Engineer: The target is crossover junction endodeoxyribonuclease RuvC, from the unclassified Microgenomates group: MIVLGIDPGTANVGVGVVEKNGKGYQLIHHTCITTEPSEATADRLRFIYESLTKIISQYQPKMVILESLFFAINARSAMAVGKAMGAITLASSNLDIPVVEYTPLQIKKYLCGYGRAKKPEIQKKVMELLKLPKIPRPQHAADALAVALTFFENKSKNTAKT

The starting binder is a nanobody, numbered sequentially: QVQLQESGGGLVQAGGSLRLSCAASERIDSFKALGWFRQGPGKEREFAAAIFRKTDYEYYADSVKGRFTISRDNDKNTVYLQMNSLKPDDTAVYYCAASRSSYYSPANLAGSFDYWGQGTQVTVSS

A model of the two together, with the target as the first chain:
Amino acid sequence: MIVLGIDPGTANVGVGVVEKNGKGYQLIHHTCITTEPSEATADRLRFIYESLTKIISQYQPKMVILESLFFAINARSAMAVGKAMGAITLASSNLDIPVVEYTPLQIKKYLCGYGRAKKPEIQKKVMELLKLPKIPRPQHAADALAVALTFFENKSKNTAKT
Amino acid sequence: QVQLQESGGGLVQAGGSLRLSCAASERIDSFKALGWFRQGPGKEREFAAAIFRKTDYEYYADSVKGRFTISRDNDKNTVYLQMNSLKPDDTAVYYCAASRSSYYSPANLAGSFDYWGQGTQVTVSS
Repeated sequence: MIVLGIDPGTANVGVGVVEKNGKGYQLIHHTCITTEPSEATADRLRFIYESLTKIISQYQPKMVILESLFFAINARSAMAVGKAMGAITLASSNLDIPVVEYTPLQIKKYLCGYGRAKKPEIQKKVMELLKLPKIPRPQHAADALAVALTFFENKSKNTAKT
Repeated sequence: QVQLQESGGGLVQAGGSLRLSCAASERIDSFKALGWFRQGPGKEREFAAAIFRKTDYEYYADSVKGRFTISRDNDKNTVYLQMNSLKPDDTAVYYCAASRSSYYSPANLAGSFDYWGQGTQVTVSS
């Protein structure tokens, strides 16, 4: 089973493609979609959309896993990430691939067992699960792999809460 | 005005099997996801299973994985839940649900489903 994880960002959108085979995981692909702050917003969003459309079409994931918008340090960064998340969601929706969101807290809890886990602990878990000698680069792509792995590691957390 | 109608509930011995059906008033391929939820006595409603339209990916709660199978038949306009190796803890009202959303939150999957059936009772005796 293949899933695609997304670390949404302003100038960098991390992408990680992970396959689960029985009890194991395999790193299939990782990359980062980059845009320049000097480009018009509409052109940056179109590039993100078109790039993701190609990646989703190439790897045919069963799910796109997205880190939800976290409370940002400033409103401008939060709005920029929100626009990128819109383009990402639209690309997946147009290809009829479901989008599943996790909060940063959920990612930490499901991968590391508690919600206050730090970045190095998350990176170590990614390396362990994918059996890698070092964390993949660039870092945005490694963060996207963490998002993808969260979907598979969320075994007991899928009960509906009313 | 979407209507979902469950059937196939009833009384069964532990270890037995039941198949639930859900008929829709619209074509089931118009929904991006179809699912089953359940509410046991004195418990909160919980997710059991879902199937997604294009990928046909089947997503299960850990409590039912390996015992329950969700499926759909577009020609019969019906979604099914095959329940095997039933346990007394599986006693619940089972609800069919449908979504037109592409966006899901695993912490609250029920919130991603817009249309609900009336429910059918499943009782598993010891």

Analyst: Every structure and outcome here is computed rather than measured.

Engineer: Round 1 puts p.Tyr104His in the binder's CDR3. Stronger or weaker binding?

Analyst: Far weaker, as predicted. The tyrosine rests against target Pro98, and its backbone hydrogen-bonds to those of target Val99 and Glu101. With histidine, no reliable complex emerges. It has the same backbone atoms, so the side chain apparently matters.

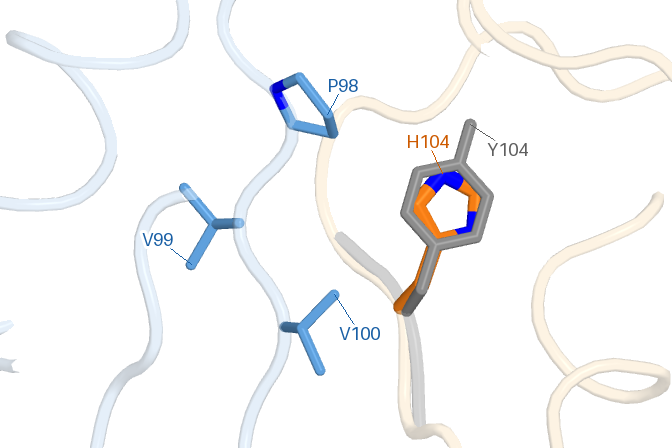
p.Tyr104His by target Pro98, Val99 and Val100, with the old side chain gray, the new orange and target residues blue. Throughout, dashed lines are the polar contacts of just the one model drawn; the description keeps to bonds found in a majority of the models.

Engineer: Would you keep or drop p.Tyr59Ser, in CDR2?

Analyst: Either way; predicted binding hardly shifts. Serine loses the ring's contact with target Phe151, which therefore looks dispensable. The starting design remains the incumbent.

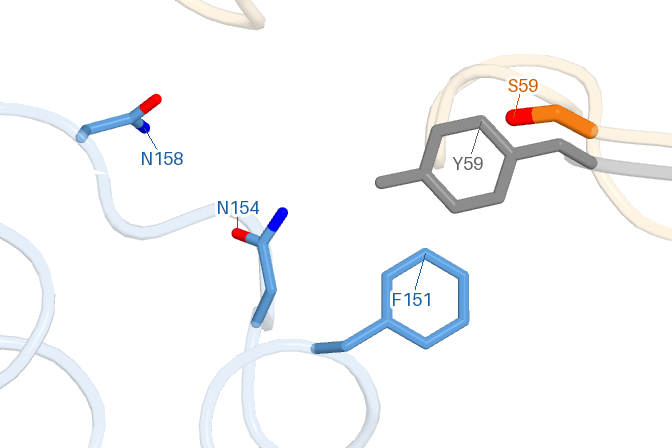
p.Tyr59Ser by target Phe151, Asn154 and Asn158.

Engineer: Does p.Ser102Tyr, in CDR3, cost us anything?

Analyst: Yes, a great deal of predicted binding. Serine hydrogen-bonds to target Ser93 and pairs backbones with target Val99. The variant cannot be placed confidently, perhaps because the ring is too bulky here.

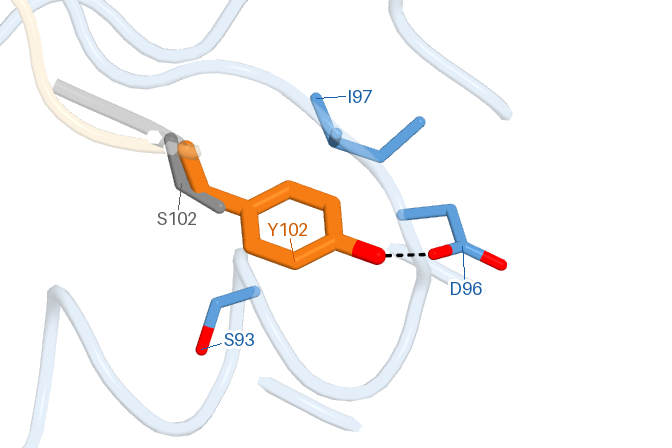
p.Ser102Tyr by target Ser93, Asp96 and Ile97.

Engineer: Is binding preserved, improved or reduced following p.Tyr59Arg with p.Leu109Arg?

Analyst: Greatly reduced in the prediction. Binder Tyr59 touches target Phe151, while Leu109 in CDR3 has no lasting partner. With both arginines the pose is uncertain, and neither can be blamed alone.

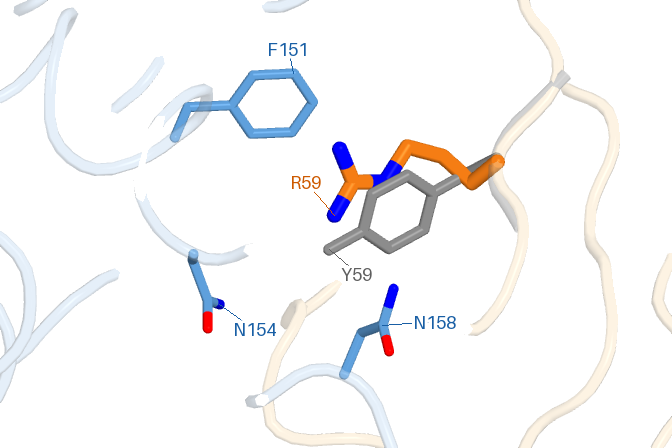
p.Tyr59Arg, laid onto the earlier pose, by target Phe151, Asn154 and Asn158.

Engineer: Round 5 is p.Pro106Met, in CDR3. Stronger or weaker?

Analyst: Predicted stronger, and it becomes the incumbent. Methionine keeps proline's contacts with target Val100 and Tyr102, and its backbone adds hydrogen bonds to target Gln106 and the backbone of Glu101. Proline lacks an amide hydrogen, so replacing it plausibly extends pairing with the target strand. The gain comes despite binder Lys32, Lys54 and Thr55 losing hydrogen bonds.

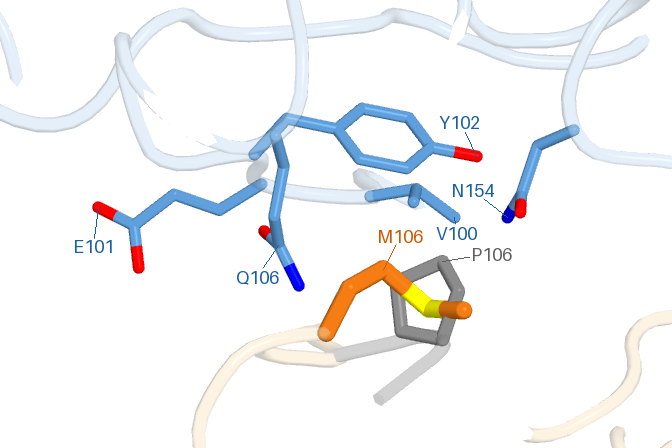
p.Pro106Met by target Val100, Glu101, Tyr102 and Gln106.

Engineer: Keep or drop p.Tyr103Phe, in the same loop?

Analyst: Either way; modelled binding is about equal, so the incumbent stays. Phenylalanine still lies against target Val99 and Glu101, but loses the Glu101 hydrogen bond and the contact with target Thr89. The hydroxyl seems optional.

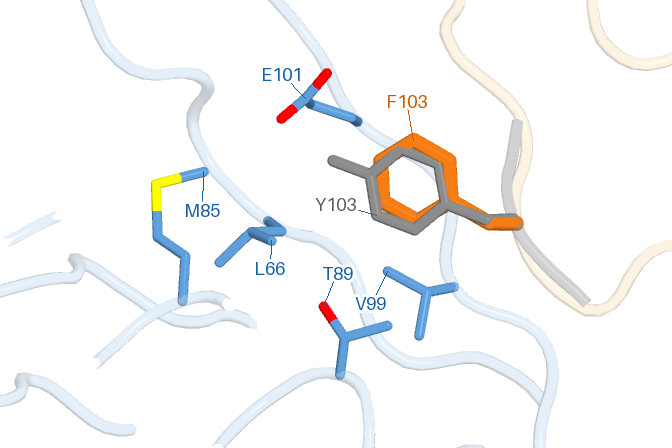
p.Tyr103Phe by target Thr89, Val99 and Glu101.

Engineer: Is there a cost to p.Ser105Gln with p.Met106Pro?

Analyst: Yes, predicted binding falls. Glutamine hydrogen-bonds to target Glu101, which serine only grazes, and binder Lys32 and Thr55 regain their bonds. But proline gives up the backbone bonds to target Glu101 and Gln106. Undoing round 5 is the likely cause.

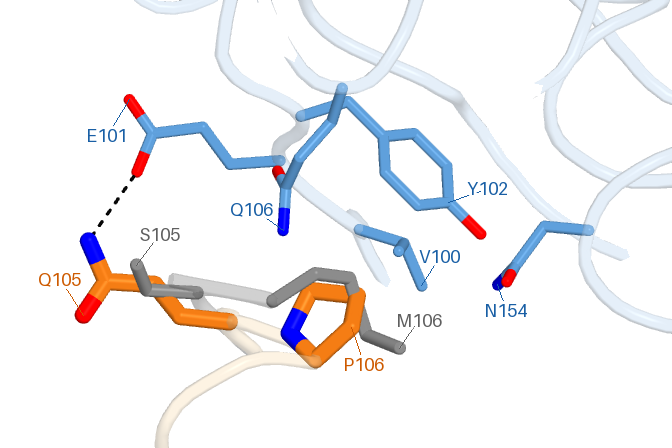
p.Met106Pro and p.Ser105Gln by target Val100, Glu101, Tyr102 and Gln106.

Engineer: Do p.Thr55Met in CDR2 and p.Tyr104Asn together preserve, improve or reduce binding?

Analyst: They sharply reduce computed binding. In the incumbent, Thr55 touches target Met1 and Tyr104 pairs backbones with target Val99 and Glu101. The variant has no trustworthy pose. That echoes round 1, though either mutation could contribute.

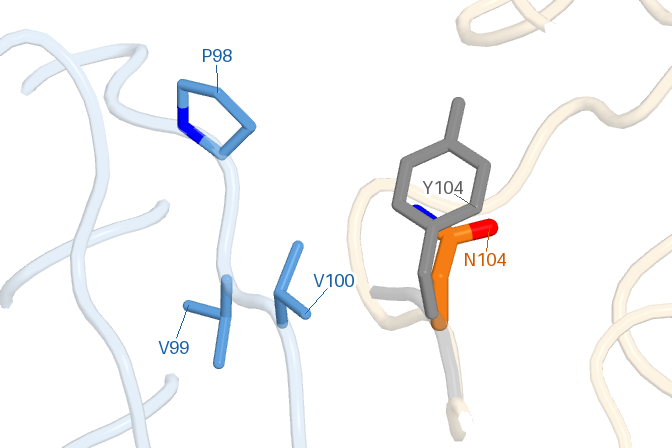
p.Tyr104Asn by target Pro98, Val99 and Val100.

Engineer: Which word fits p.Asp56Gly, in CDR2: stronger or weaker?

Analyst: Stronger, by prediction, and it joins Met106 in the incumbent. Neither residue holds a target contact. However, binder Thr55 regains its packing and backbone hydrogen bond with target Lys62, and binder Ser102 bonds to target Ser93 again. Glycine's flexibility, or the removal of a charge, may let the loop settle.

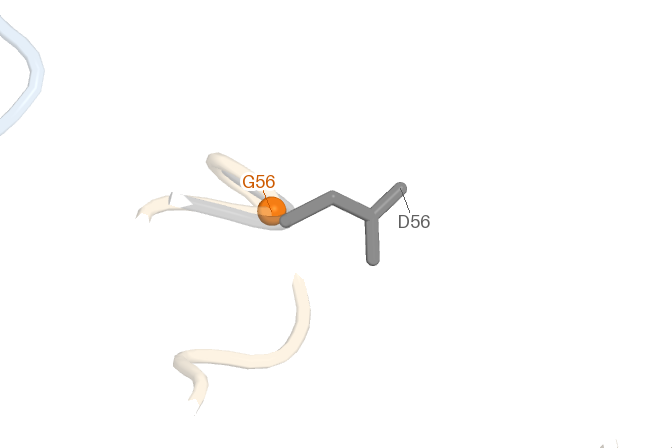
p.Asp56Gly, with the old binder laid onto the new pose and no target residue near enough to draw.

Engineer: Would you keep p.Tyr103Ala with p.Met106Leu?

Analyst: Drop it; predicted binding suffers badly. Alanine scarcely reaches target Val99 and Glu101, where the ring lay. Leucine contacts target Val100, Tyr102 and Phe151 but lacks methionine's backbone bonds, despite having an amide hydrogen. Both positions lose something, and their shares cannot be separated.

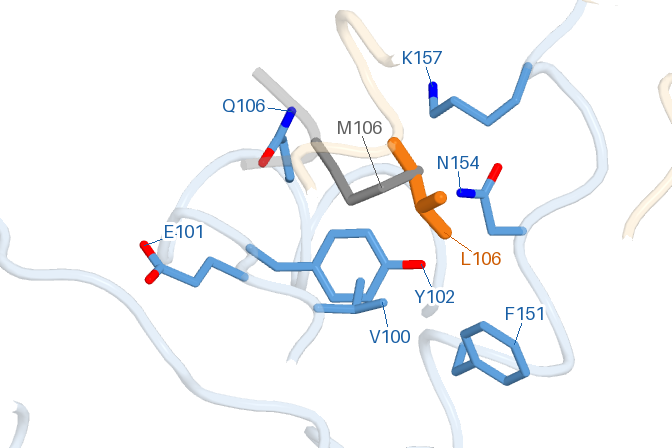
p.Met106Leu by target Val100, Glu101, Tyr102 and Phe151.

Engineer: Does p.Tyr59Phe cost anything in round 11?

Analyst: No cost; expected binding holds, and the incumbent stays. The ring keeps target Phe151 and adds Asn154. The pose shifts, with binder Lys32 gaining a salt bridge to target Asp96 and binder Thr55 losing its bond to target Lys62, among other trades that seem to cancel.

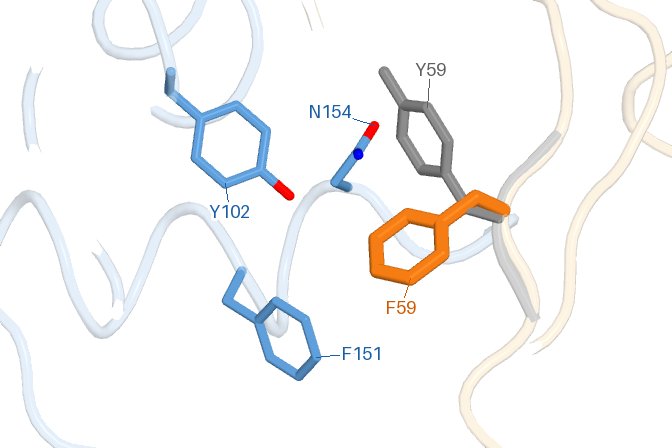
p.Tyr59Phe by target Tyr102, Phe151 and Asn154, with the old binder laid onto the new pose.

Engineer: After p.Tyr57Gln in CDR2 and p.Ser105Glu in CDR3, is binding preserved, improved or reduced?

Analyst: Reduced, as modelled. Binder Tyr57 nestles among target Met1, Lys62, Met63 and Phe151, whereas glutamine retains only Phe151. The new glutamate puts negative charge beside target Glu101, and the pose shifts. Lost packing and repulsion could both matter.

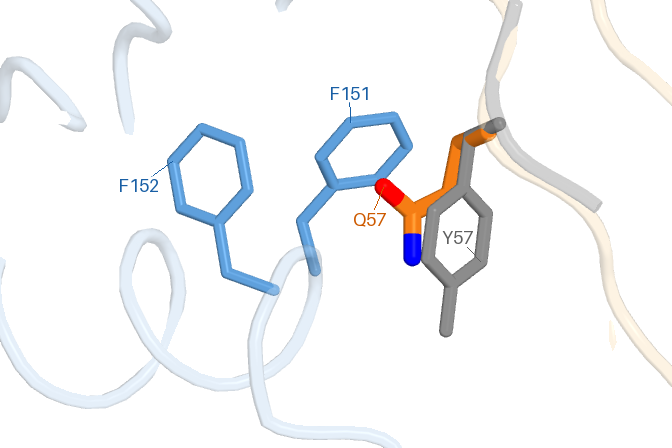
p.Tyr57Gln by target Phe151 and Phe152, with the old binder laid onto the new pose.

Engineer: And p.Tyr57Gly alone: stronger or weaker?

Analyst: Predicted weaker. Without a side chain, the position loses its hold on that whole target patch. This mutation stands alone, so it supports the idea that the ring earns its place by covering largely nonpolar surface.

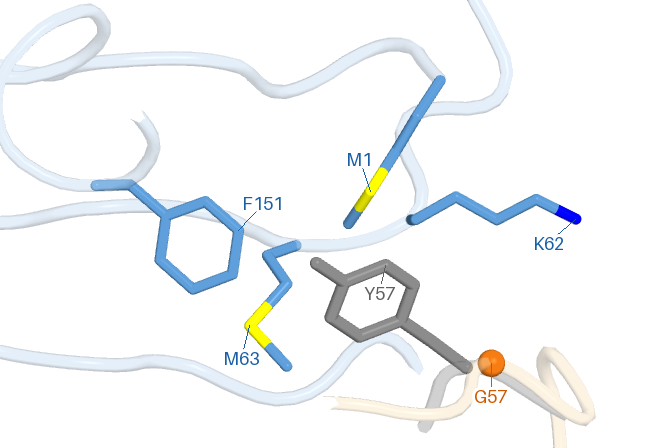
p.Tyr57Gly by target Met1, Lys62, Met63 and Phe151.

Engineer: Round 14 combines p.Lys54Gly in CDR2 with p.Ser102Asn. Keep or drop?

Analyst: Keep it; predicted binding improves, and both enter the incumbent. Asparagine trades target Ser93 for a hydrogen bond to Asp96 and packing against Pro98, still pairing with Val99. Glycine gives up lysine's bond to the backbone of target Leu95 and only brushes Asp96. Elsewhere, binder Lys32 forms a salt bridge with target Asp96, binder Thr55 adds a bond to the backbone of target Lys62, and binder Tyr104 reaches target Val100. Neither mutation can claim the gain alone.

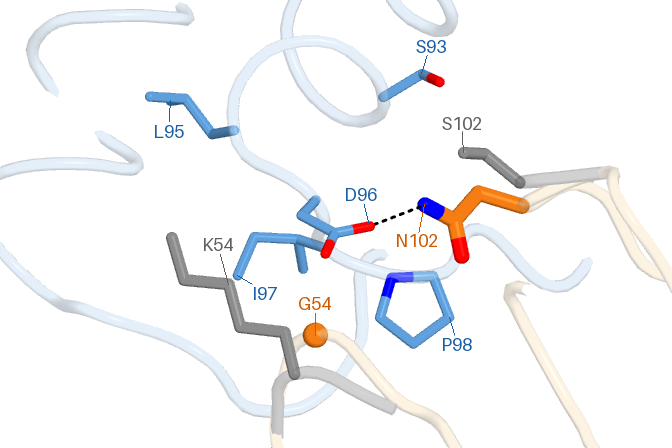
p.Ser102Asn and p.Lys54Gly by target Ser93, Leu95, Asp96 and Pro98.

Engineer: Do we lose anything with p.Thr55Asp and p.Ser105Arg?

Analyst: Yes, the predicted loss is large. Arginine makes a salt bridge with target Glu101, but aspartate loses all of threonine's contacts with target Lys62, and binder Phe52 leaves target Pro98. A disturbed CDR2 may outweigh the new charge pair, though arginine could also do harm.

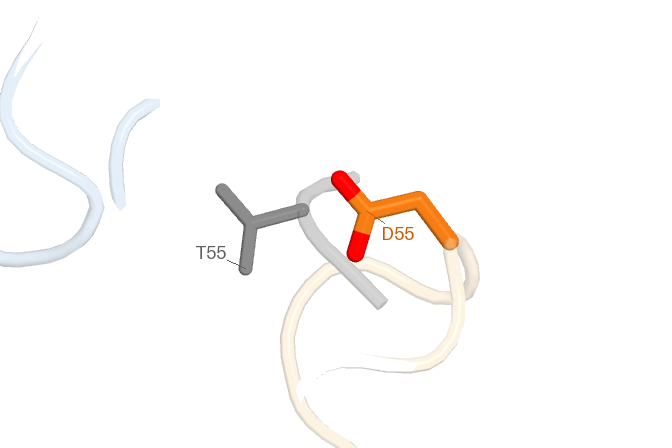
p.Thr55Asp, with the old binder laid onto the new pose and no target residue near enough to draw.

Engineer: Preserved, improved or reduced with p.Met106Pro and p.Asn108Asp, both in CDR3?

Analyst: Computed binding is reduced. Proline again forfeits the backbone bonds to target Glu101 and Gln106, and binder Tyr104 slips off target Val100. Aspartate loses asparagine's faint contact with target Lys161.

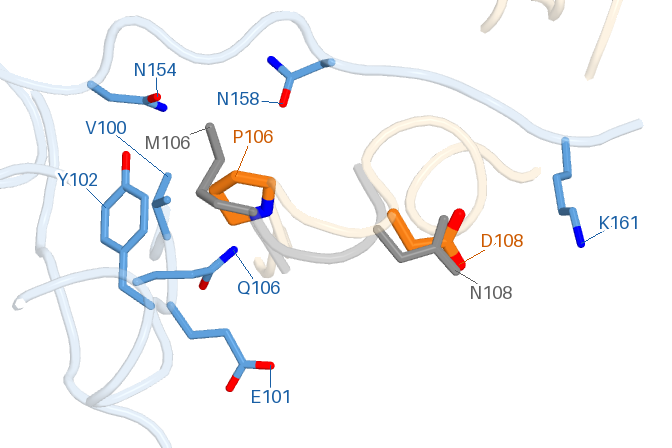
p.Met106Pro and p.Asn108Asp by target Val100, Glu101, Gln106 and Lys161.

Engineer: Is p.Met106Pro by itself stronger or weaker?

Analyst: Weaker than the incumbent, by prediction. The same backbone bonds and binder Tyr104 contact disappear, although proline still touches target Val100 and Tyr102. Proline is thus enough to cause a loss without the mutation at 108.

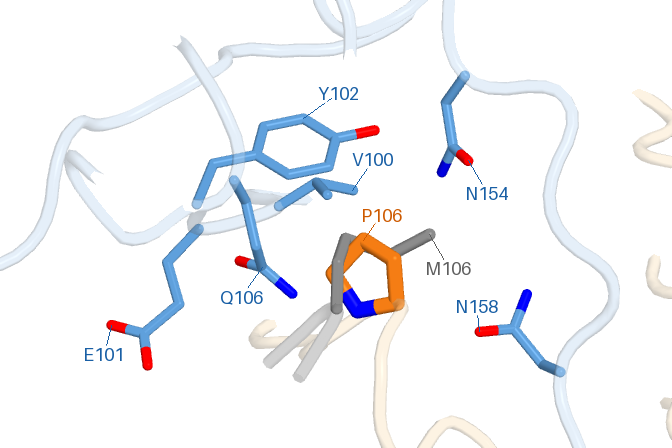
p.Met106Pro by target Val100, Glu101, Tyr102 and Gln106.

Engineer: Which design is best overall?

Analyst: The round 14 design, carrying p.Lys54Gly, p.Asp56Gly, p.Ser102Asn and p.Pro106Met. It has a confidently modelled interface and far better predicted binding than the start: QVQLQESGGGLVQAGGSLRLSCAASERIDSFKALGWFRQGPGKEREFAAAIFRGTGYEYYADSVKGRFTISRDNDKNTVYLQMNSLKPDDTAVYYCAASRSNYYSMANLAGSFDYWGQGTQVTVSS

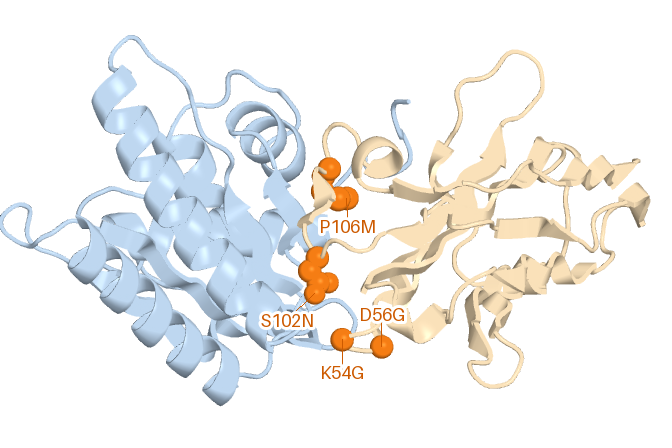
The whole final complex, with the target pale blue, the binder pale orange and side chains that differ from the start as orange spheres.

Engineer: What does this target want from a binder?

Analyst: The predictions favor a CDR3 whose backbone pairs with the target strand at Val99 and Glu101, through binder positions 102, 104 and 106. They prefer a compact polar residue at 102, tyrosine at 104 and methionine at 106, with either tyrosine or phenylalanine at 103.

In CDR2, they favor a ring at 57 against target Met1, Met63 and Phe151, threonine at 55 beside target Lys62, and glycine at 56. Glycine at 54 is supported only alongside Asn102. Binder Phe52 covers target Met63 and Pro98, while binder Lys32 and Arg53 offer positive charge to target Asp96, though no round mutates these three. Binder position 59 tolerates serine or phenylalanine.

The predictions argue against proline at 106, tyrosine at 102, histidine at 104 and stripping the ring from 57. New contacts from binder position 105 to target Glu101 appear only in losing pairs, so an added hydrogen bond or salt bridge is no assurance of a better design.